User: A tyrosine near the start of the target chain sits on the surface facing this nanobody. The target is a HEAT repeat domain-containing protein from Actinomycetes.

Target sequence: MPDYFASRKLLLELQSHESEVAVVADKLGWGLLGVLQENPAGLDPYEVIWGKSAALTLHYREDFLTKSPCAFVTGADERQVHTAARLVEARLKPATLDDLLEAADALRHIPADFALAVLRLGLGSPESFDERFATRIAEAAEHPQEEMRKAAAWATSYMIWTQFIQLLDQLAEHDPSDDVRRVARNILNAYLADSAS

Starting nanobody: QVQLQESGGGLVQPGGSLRLSCAASGLSSRGIFSSWYRQAPGKERELVATTYPGGAATQYADSVKGRFTISRDNAKNTVSLQMNSLKPEDTAVYYCNLNSYKLNFIINYWGQGTQVTVSS

Predicted starting complex, target first:
């Protein structure tokens, strides 16, 4: 069965919106394929898709958990996805990986803002394991406040890094909060089901 | 566990019609896009048709344009392929494909396939 590849989600500045992504799609010669409405039951975000076909598409997404606007490329050919993603990134000038790390560090002592920053680390994570992101998410998973540990668990749901399996297992089995245990268990189950295929 | 179940395949004479259906179970997501693929013996798998839940676009392989219609019932999480004016070259195993969310990451699901045979 053919694989399907996705680039990292490019978190857009608050002023960078759907219309700016649409301009990039137009410059690539990619027409509108779909406008997908939010569906809370499935955690499905509002999303707009452009492309010539499903084989290579540009997405604008308003992330369901963080409400953060983001853009990314998906397709059947990994090289084409990465090439297109680089062009898109150059035009949109999104938050950099360093920007995301710095925001989490700066907000560490402001609970509500820190939870969102940790979720944004997850959302904007590079495709491959990155210790800088993983370390900060793991620190949030050890936080004394349940809200931070829950955000850390949810942050791991944006990527499949097998390095998070042990962290998720510890949260699912041992966290004092029922909510954190439930969230971590659901995510861990999804990790294990995916890796088995 | 997510499962895609194809149905509606069978034997039909040239010029006939079949309607394939694909039902998704174990999934609360609306999905991102759905496709039908086919693979004839000794040939590469080929994309036949794609649709999106928002309904803005449908796409077809040149070999089936005007004869096949893909449609989606979002309420039932079901995707169908109406195949009219069937030809012997349409003989293949047809596979349902769903690109969807699982939690916050994107996953590509495949059905087991249903046989379509067009012969006199």
């Amino acid at each position: 069965m053919p694989d399907y590849f996705a680039s990292r989600k490019l978190l857009l500045e608050l002023q960078s919106h759907e219309s700016e992504v649409a301009v990039v799609a137009d410059k690539l010669g990619w027409g509108l394929l779909g406008v997908l409405q939010e569906n809370p039951a499935g955690l499905d975000p509002y999303e707009v898709i452009w492309g010539k076909s499903a084989a290579l598409t540009l997405h604008y997404r308003e992330d369901f958990l963080t409400k953060s606007p983001c853009a990314f490329v998906t397709g059947a050919d990994e090289r084409q996805v990465h090439t297109a993603a680089r062009l898109v990134e150059a035009r949109l000038k999104p938050a950099t990986l360093d920007d995301l790390l710095e925001a989490a560090d700066a907000l560490r002592h402001i609970p509500a803002d820190f939870a969102l920053a940790v979720l944004r680390l997850g959302l904007g994570s590079p495709e491959s394991f990155d210790e800088r992101f993983a370390t900060r998410i793991a620190e949030a998973a050890e936080h004394p406040q349940e809200e931070m540990r829950k955000a850390a668990a949810w942050a791991t749901s944006y990527m499949i890094w097998t390095q998070f399996i042990q962290l998720l297992d510890q949260l699912a089995e041992h966290d004092p909060s029922d909510d954190v245990r439930r969230v971590a268990r659901n995510i861990l189950n999804a990790y294990l089901a995916d890796s088995a295929s | 566990q997510v499962q895609l179940q194809e149905s509606g395949g069978g034997l039909v004479q040239p010029g006939g019609s079949l309607r394939l259906s694909c039902a998704a179970s174990g999934l609360s997501s609306r999905g991102i896009f759905s496709s039908w693929y086919r693979q004839a013996p000794g040939k590469e798998r080929e994309l036949v048709a794609t649709t999106y839940p928002g309904g803005a676009a449908t796409q077809y392989a040149d070999s089936v344009k005007g004869r096949f219609t893909i449609s989606r019932d979002n309420a039932k999480n079901t995707v169908s392929l109406q195949m009219n004016s069937l030809k012997p070259e349409d003989t293949a195993v047809y596979y349902c494909n769903l690109n969807s969310y699982k939690l916050n990451f994107i996953i590509n699901y495949w059905g087991q396939g249903t046989q379509v045979t067009v012969s006199s």

How are changes judged?

Advisor: Structures and outcomes are all computed, with each effect drawn from comparing modelled interfaces rather than from measurement. Each trial alters the parent, the best nanobody so far. Numbering is sequential along each chain, not an antibody scheme.

User: The first trial puts valine in place of Ser29 in CDR1 and isoleucine in place of Ala57 in CDR2. The serine hydrogen-bonds to target Asp44, and the alanine rests on target Leu33. What happens?

Advisor: Predicted affinity decreases sharply, and no reliable pose emerges. Losing the hydroxyl or crowding Leu33 could be responsible.

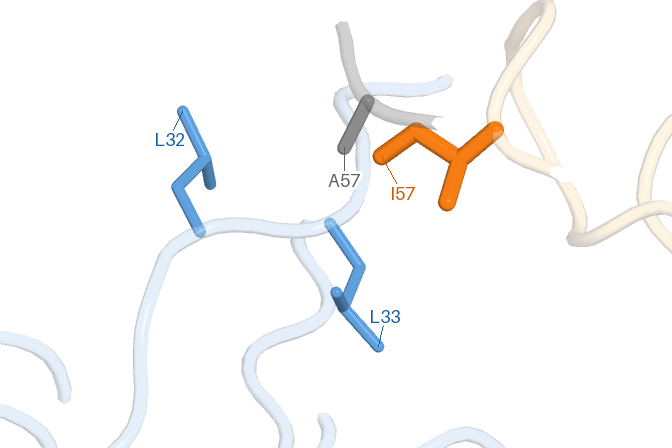
Isoleucine in place of Ala57 near target Leu32 and Leu33, with the old side chain gray, the new orange and target residues blue. Only one of the repeated predictions is pictured each time, with dashes for its possible hydrogen bonds; the description keeps to bonds found in a majority of the models.

User: What about asparagine in place of Tyr52 and leucine in place of Pro53? In CDR2, the tyrosine contacts target Leu33 and bonds to the Ala54 backbone, while the proline meets target Leu36.

Advisor: This variant is predicted to bind far more weakly. Its placement is uncertain, but removing both rings may cost the loop its fit against the target's strand.

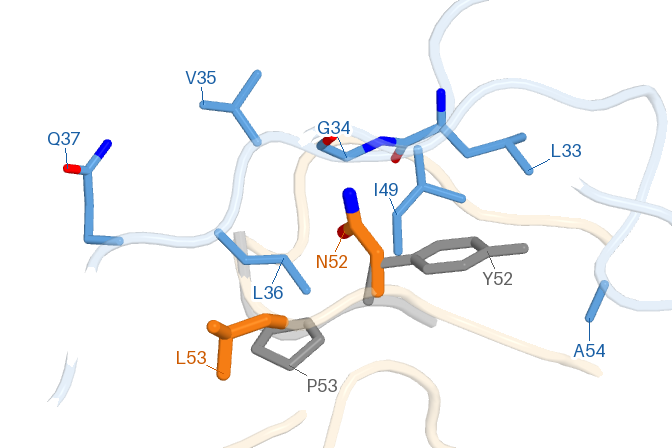
Asparagine in place of Tyr52 and leucine in place of Pro53, overlaid on the earlier pose near target Leu33, Leu36 and Ala54.

User: And proline in place of Arg30, with serine in place of Thr50? The CDR1 arginine contacts target Leu36 and Asp44 and bonds to the Gln37 and Pro45 backbones. The CDR2 threonine grazes target Ala54.

Advisor: Predicted affinity decreases steeply. Pro30 only brushes Asp44, Ser50 still grazes Ala54, and CDR2 loses its bonds to the target backbone. Proline may distort CDR1, though either change could contribute.

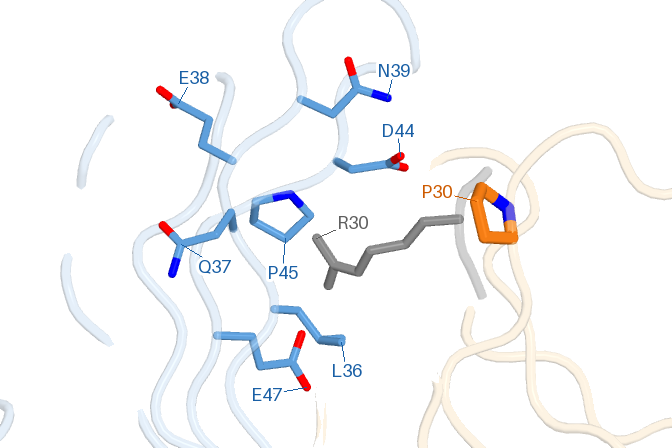
Proline in place of Arg30 near target Leu36, Gln37, Asp44 and Pro45.

User: Suppose those same contacts are tested with asparagine in place of Arg30, alone?

Advisor: Predicted affinity is about level, so the parent stays. Asn30 keeps just a hydrogen bond from its backbone to target Asp44, suggesting the long side chain is dispensable here.

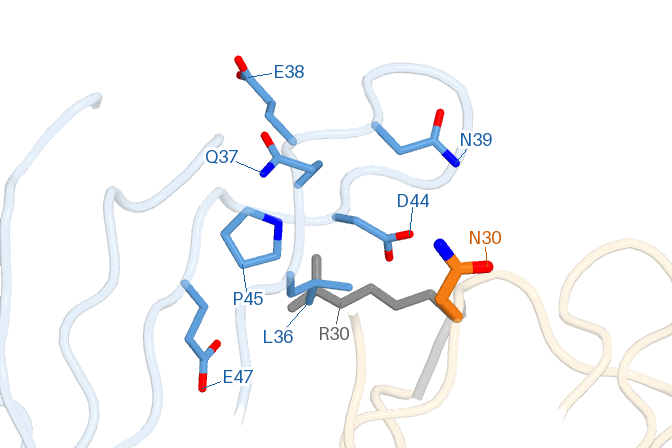
Asparagine in place of Arg30 near target Leu36, Asp44 and Pro45.

User: In CDR3, Tyr101 lies against target Pro45 and Arg61 and hydrogen-bonds to Glu47. How does tryptophan in place of Tyr101 fare?

Advisor: It is predicted to bind more weakly. The larger ring contacts target Ala6, Arg61, Phe72 and Thr74 but gives up the Glu47 bond, which the new packing apparently cannot replace.

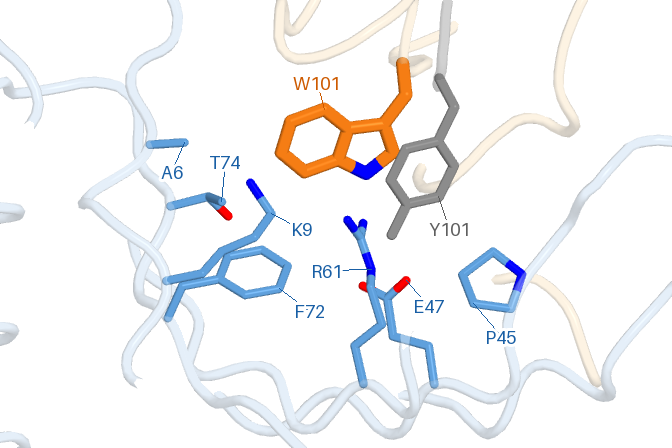
Tryptophan in place of Tyr101 among target Ala6, Glu47, Arg61, Phe72 and Thr74.

User: And lysine in place of Tyr101, at that spot between target Glu47 and Arg61?

Advisor: The decrease in predicted affinity is large, with no dependable pose. Lysine could pair with Glu47, but it lacks a ring and might be repelled by Arg61.

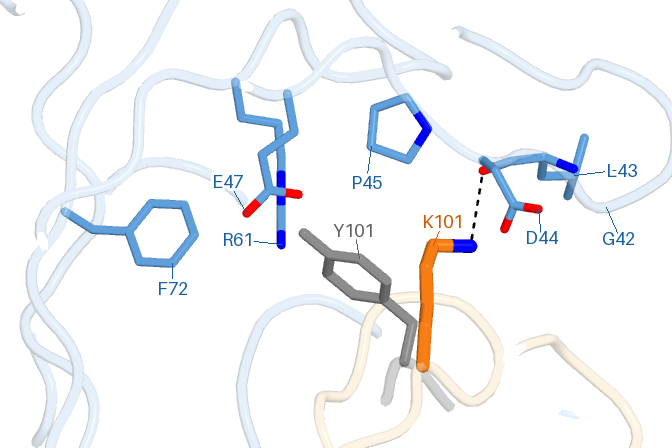
Lysine in place of Tyr101 near target Pro45, Glu47 and Arg61.

User: What of glycine in place of Ser29, the partner of target Asp44, with glutamate in place of Ile32? That CDR1 isoleucine lightly touches target Leu36, Ile49 and His59.

Advisor: The pair is predicted to bind much more weakly. Gly29 makes no lasting contact. Glu32 meets Leu36 and forms a salt bridge with target Arg61, but sits near target Glu47. Repulsion there, the missing serine bond or a looser loop may outweigh the bridge.

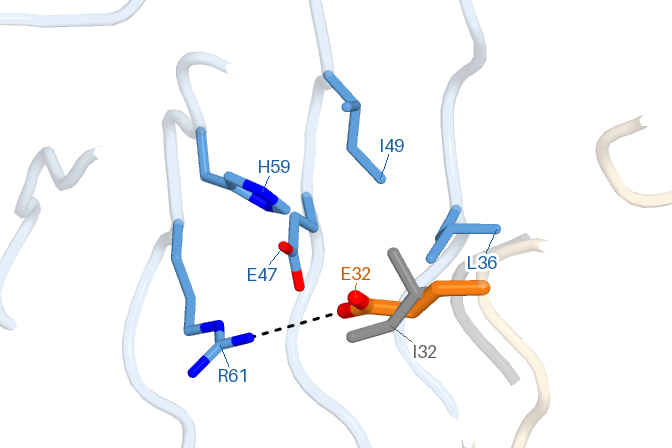
Glutamate in place of Ile32 near target Leu36, Glu47 and Arg61.

User: Leu103 in CDR3 nestles against target Trp154 and Ile187. What does tryptophan in place of Leu103 do?

Advisor: Predicted affinity decreases. Trp103 keeps Trp154 and reaches target Leu43 and Asn186 but leaves Ile187, and the binder's Tyr52 loses its bond to target Ala54. The bulk probably displaces the nanobody.

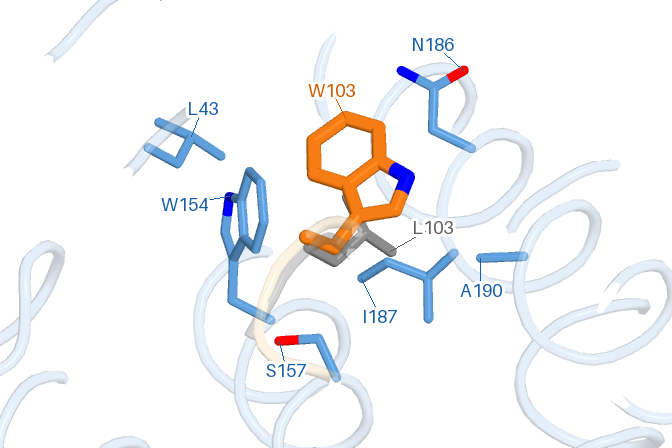
Tryptophan in place of Leu103 near target Leu43, Trp154, Asn186 and Ile187.

User: And asparagine in place of Leu103, facing the same target Trp154 and Ile187?

Advisor: Far weaker binding is predicted, and the pose is unresolved. Asparagine is close to leucine in size, so its polarity likely suits this greasy patch poorly.

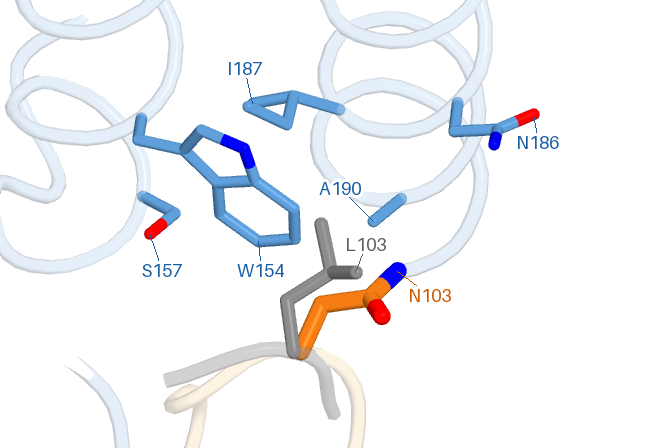
Asparagine in place of Leu103 near target Trp154 and Ile187.

User: Asn108 in CDR3 leans on target Tyr4, that early tyrosine. What follows from serine in place of Asn108?

Advisor: Predicted affinity increases, and this becomes the parent. Ser108 contacts target Asp3 and bonds to it through its own backbone. The pose shifts, giving the binder's Pro53 a backbone-to-backbone bond with target Val35, though some other contacts go. The smaller residue may allow better seating.

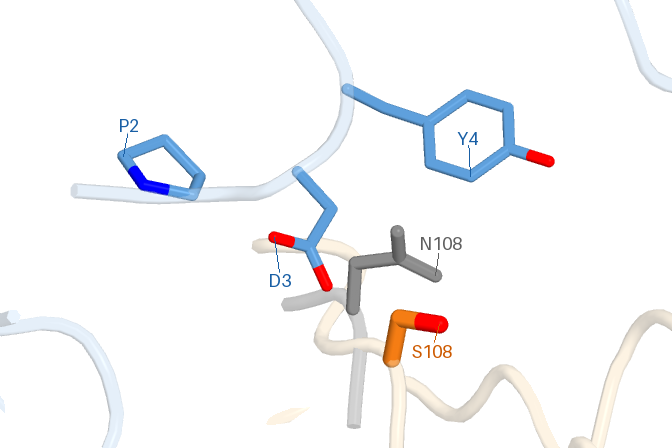
Serine in place of Asn108 near target Pro2, Asp3 and Tyr4.

User: Neighbouring Ile107 only skims target Asp194. How about aspartate in place of Ile107?

Advisor: Modelled affinity decreases greatly, and no trustworthy pose is found. A negative charge beside Asp194 is a plausible cause.

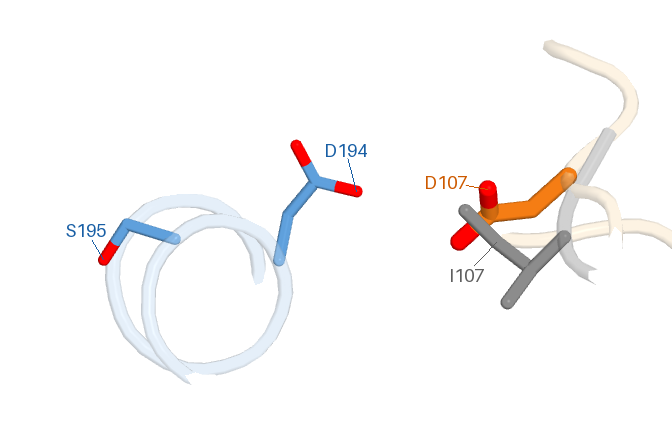
Aspartate in place of Ile107 near target Asp194 and Ser195.

User: Now take threonine in place of Gly54 and tyrosine in place of Asn104. The CDR2 glycine brushes target Val35. The CDR3 asparagine contacts target Tyr158 and bonds to Arg61 and the Ser157 backbone.

Advisor: Together they are predicted to bind far more weakly, with no clear placement. Both add bulk, so either might crowd the interface.

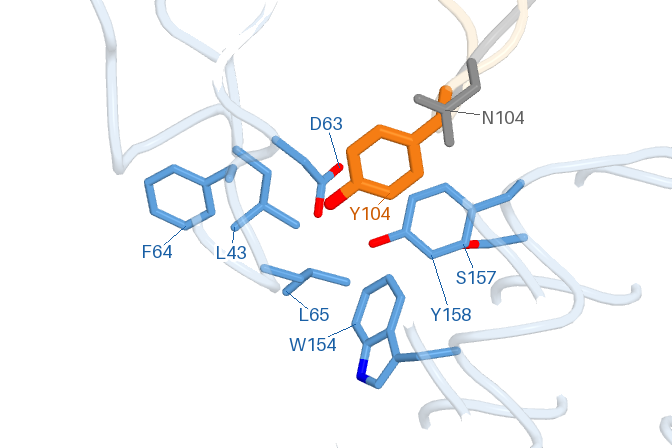
Tyrosine in place of Asn104 near target Trp154, Ser157 and Tyr158.

User: Tyr109 in CDR3 has no consistent target contact. What comes of arginine in place of Tyr109?

Advisor: This design is predicted to bind more tightly and is carried forward. Arg109 has no consistent contact either, although the binder's Arg30 gains a salt bridge with target Asp44. Positive charge may suit the nearby target Asp194, but local contacts don't explain the gain.

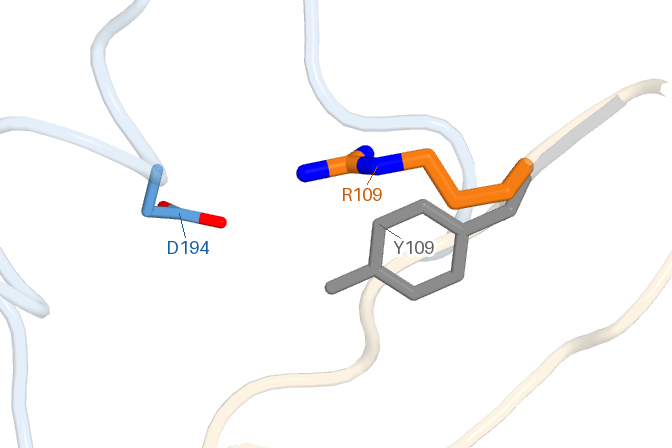
Arginine in place of Tyr109 near target Asp194.

User: Leu103 now rests on target Ile187 and Ala190. What about phenylalanine in place of Leu103?

Advisor: Predicted affinity decreases. The ring keeps both contacts and adds target Trp154, Ser157 and Asn186, while the binder's Pro53 leaves target Gly34. As with tryptophan, extra bulk here may unsettle CDR2.

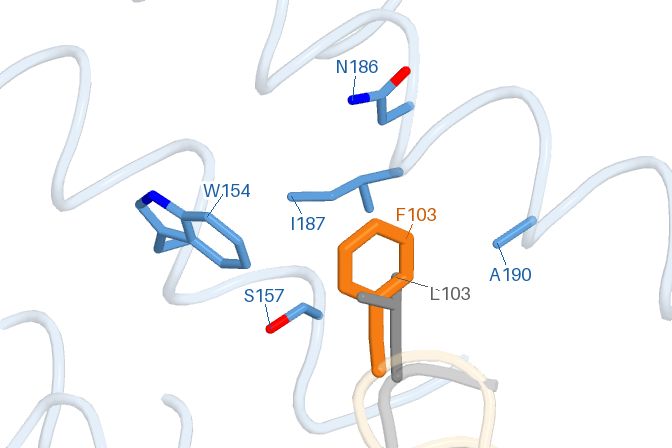
Phenylalanine in place of Leu103 near target Trp154, Ile187 and Ala190.

User: And phenylalanine in place of Tyr52, which lies on target Leu33 and Ala54 and bonds to the Ala54 backbone?

Advisor: A large decrease in affinity is predicted. The ring's packing survives, but the bond goes and the binder's Pro53 loses target Gly34 and Val35. Only a hydroxyl is removed, so it probably anchors the loop.

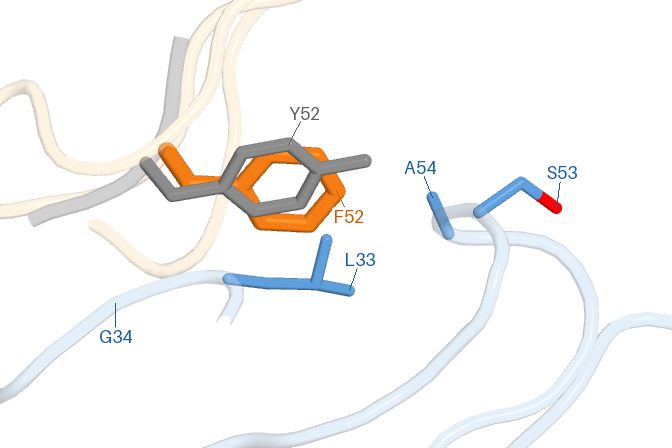
Phenylalanine in place of Tyr52 near target Leu33 and Ala54.

User: What about isoleucine in place of Asn99 and arginine in place of Lys102, both in CDR3? The asparagine grazes target Tyr4, and the lysine lies along target Ala190.

Advisor: Predicted affinity increases, making this the parent. Ile99 settles against Tyr4, while Arg102 keeps Ala190 and forms a salt bridge with target Asp194. Nonpolar packing and charge pairing could each help, but neither change is tested alone.

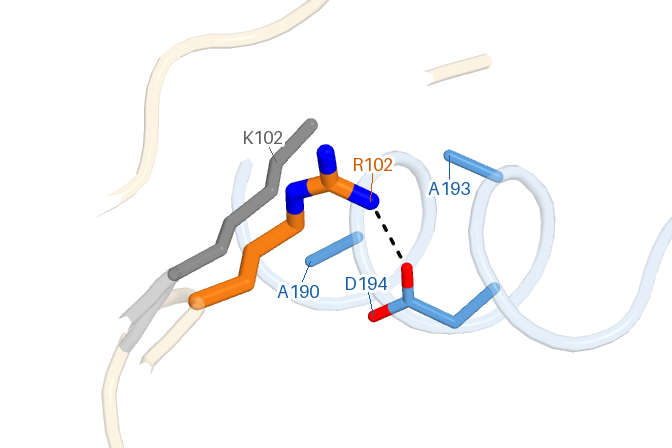
Arginine in place of Lys102 near target Ala190 and Asp194.

User: Which design is best overall?

Advisor: That one, carrying Ile99, Arg102, Ser108 and Arg109. It is predicted to bind far more tightly than the start, with a confidently modelled interface in which Arg109 also pairs with target Asp194.

Final nanobody: QVQLQESGGGLVQPGGSLRLSCAASGLSSRGIFSSWYRQAPGKERELVATTYPGGAATQYADSVKGRFTISRDNAKNTVSLQMNSLKPEDTAVYYCNLISYRLNFIISRWGQGTQVTVSS

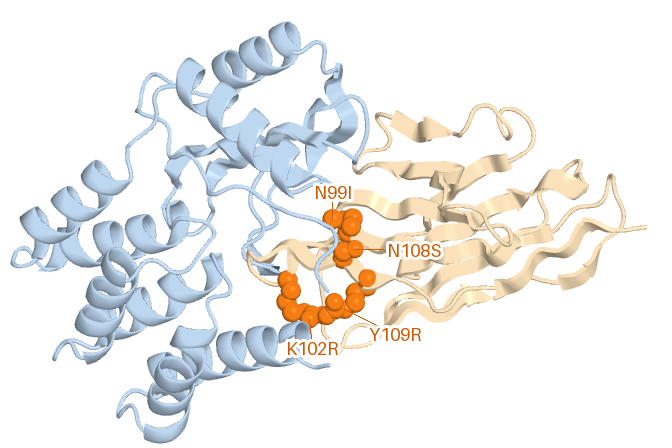
The whole final complex, target pale blue and binder pale orange, with side chains that differ from the start as orange spheres.

User: So what does this target want from a binder?

Advisor: The predictions favor tyrosine at binder position 52, bonding to the target's Ala54 backbone, and at 101, between target Glu47 and Arg61. They favor a medium, nonpolar leucine at 103 against target Ile187, and a small serine at 108. Arginine at 109 suits the region near target Asp194. Arginine at 102 and isoleucine at 99, against target Tyr4, are supported only as a pair. The binder's Phe33, Pro53, Asn104 and Phe105 also carry the interface, though none is varied alone, while position 30 tolerates asparagine in the starting design.

The predictions argue against removing the Tyr52 hydroxyl, putting tryptophan or lysine at 101, placing aromatic or polar side chains at 103, and bringing negative charge close to target Asp194.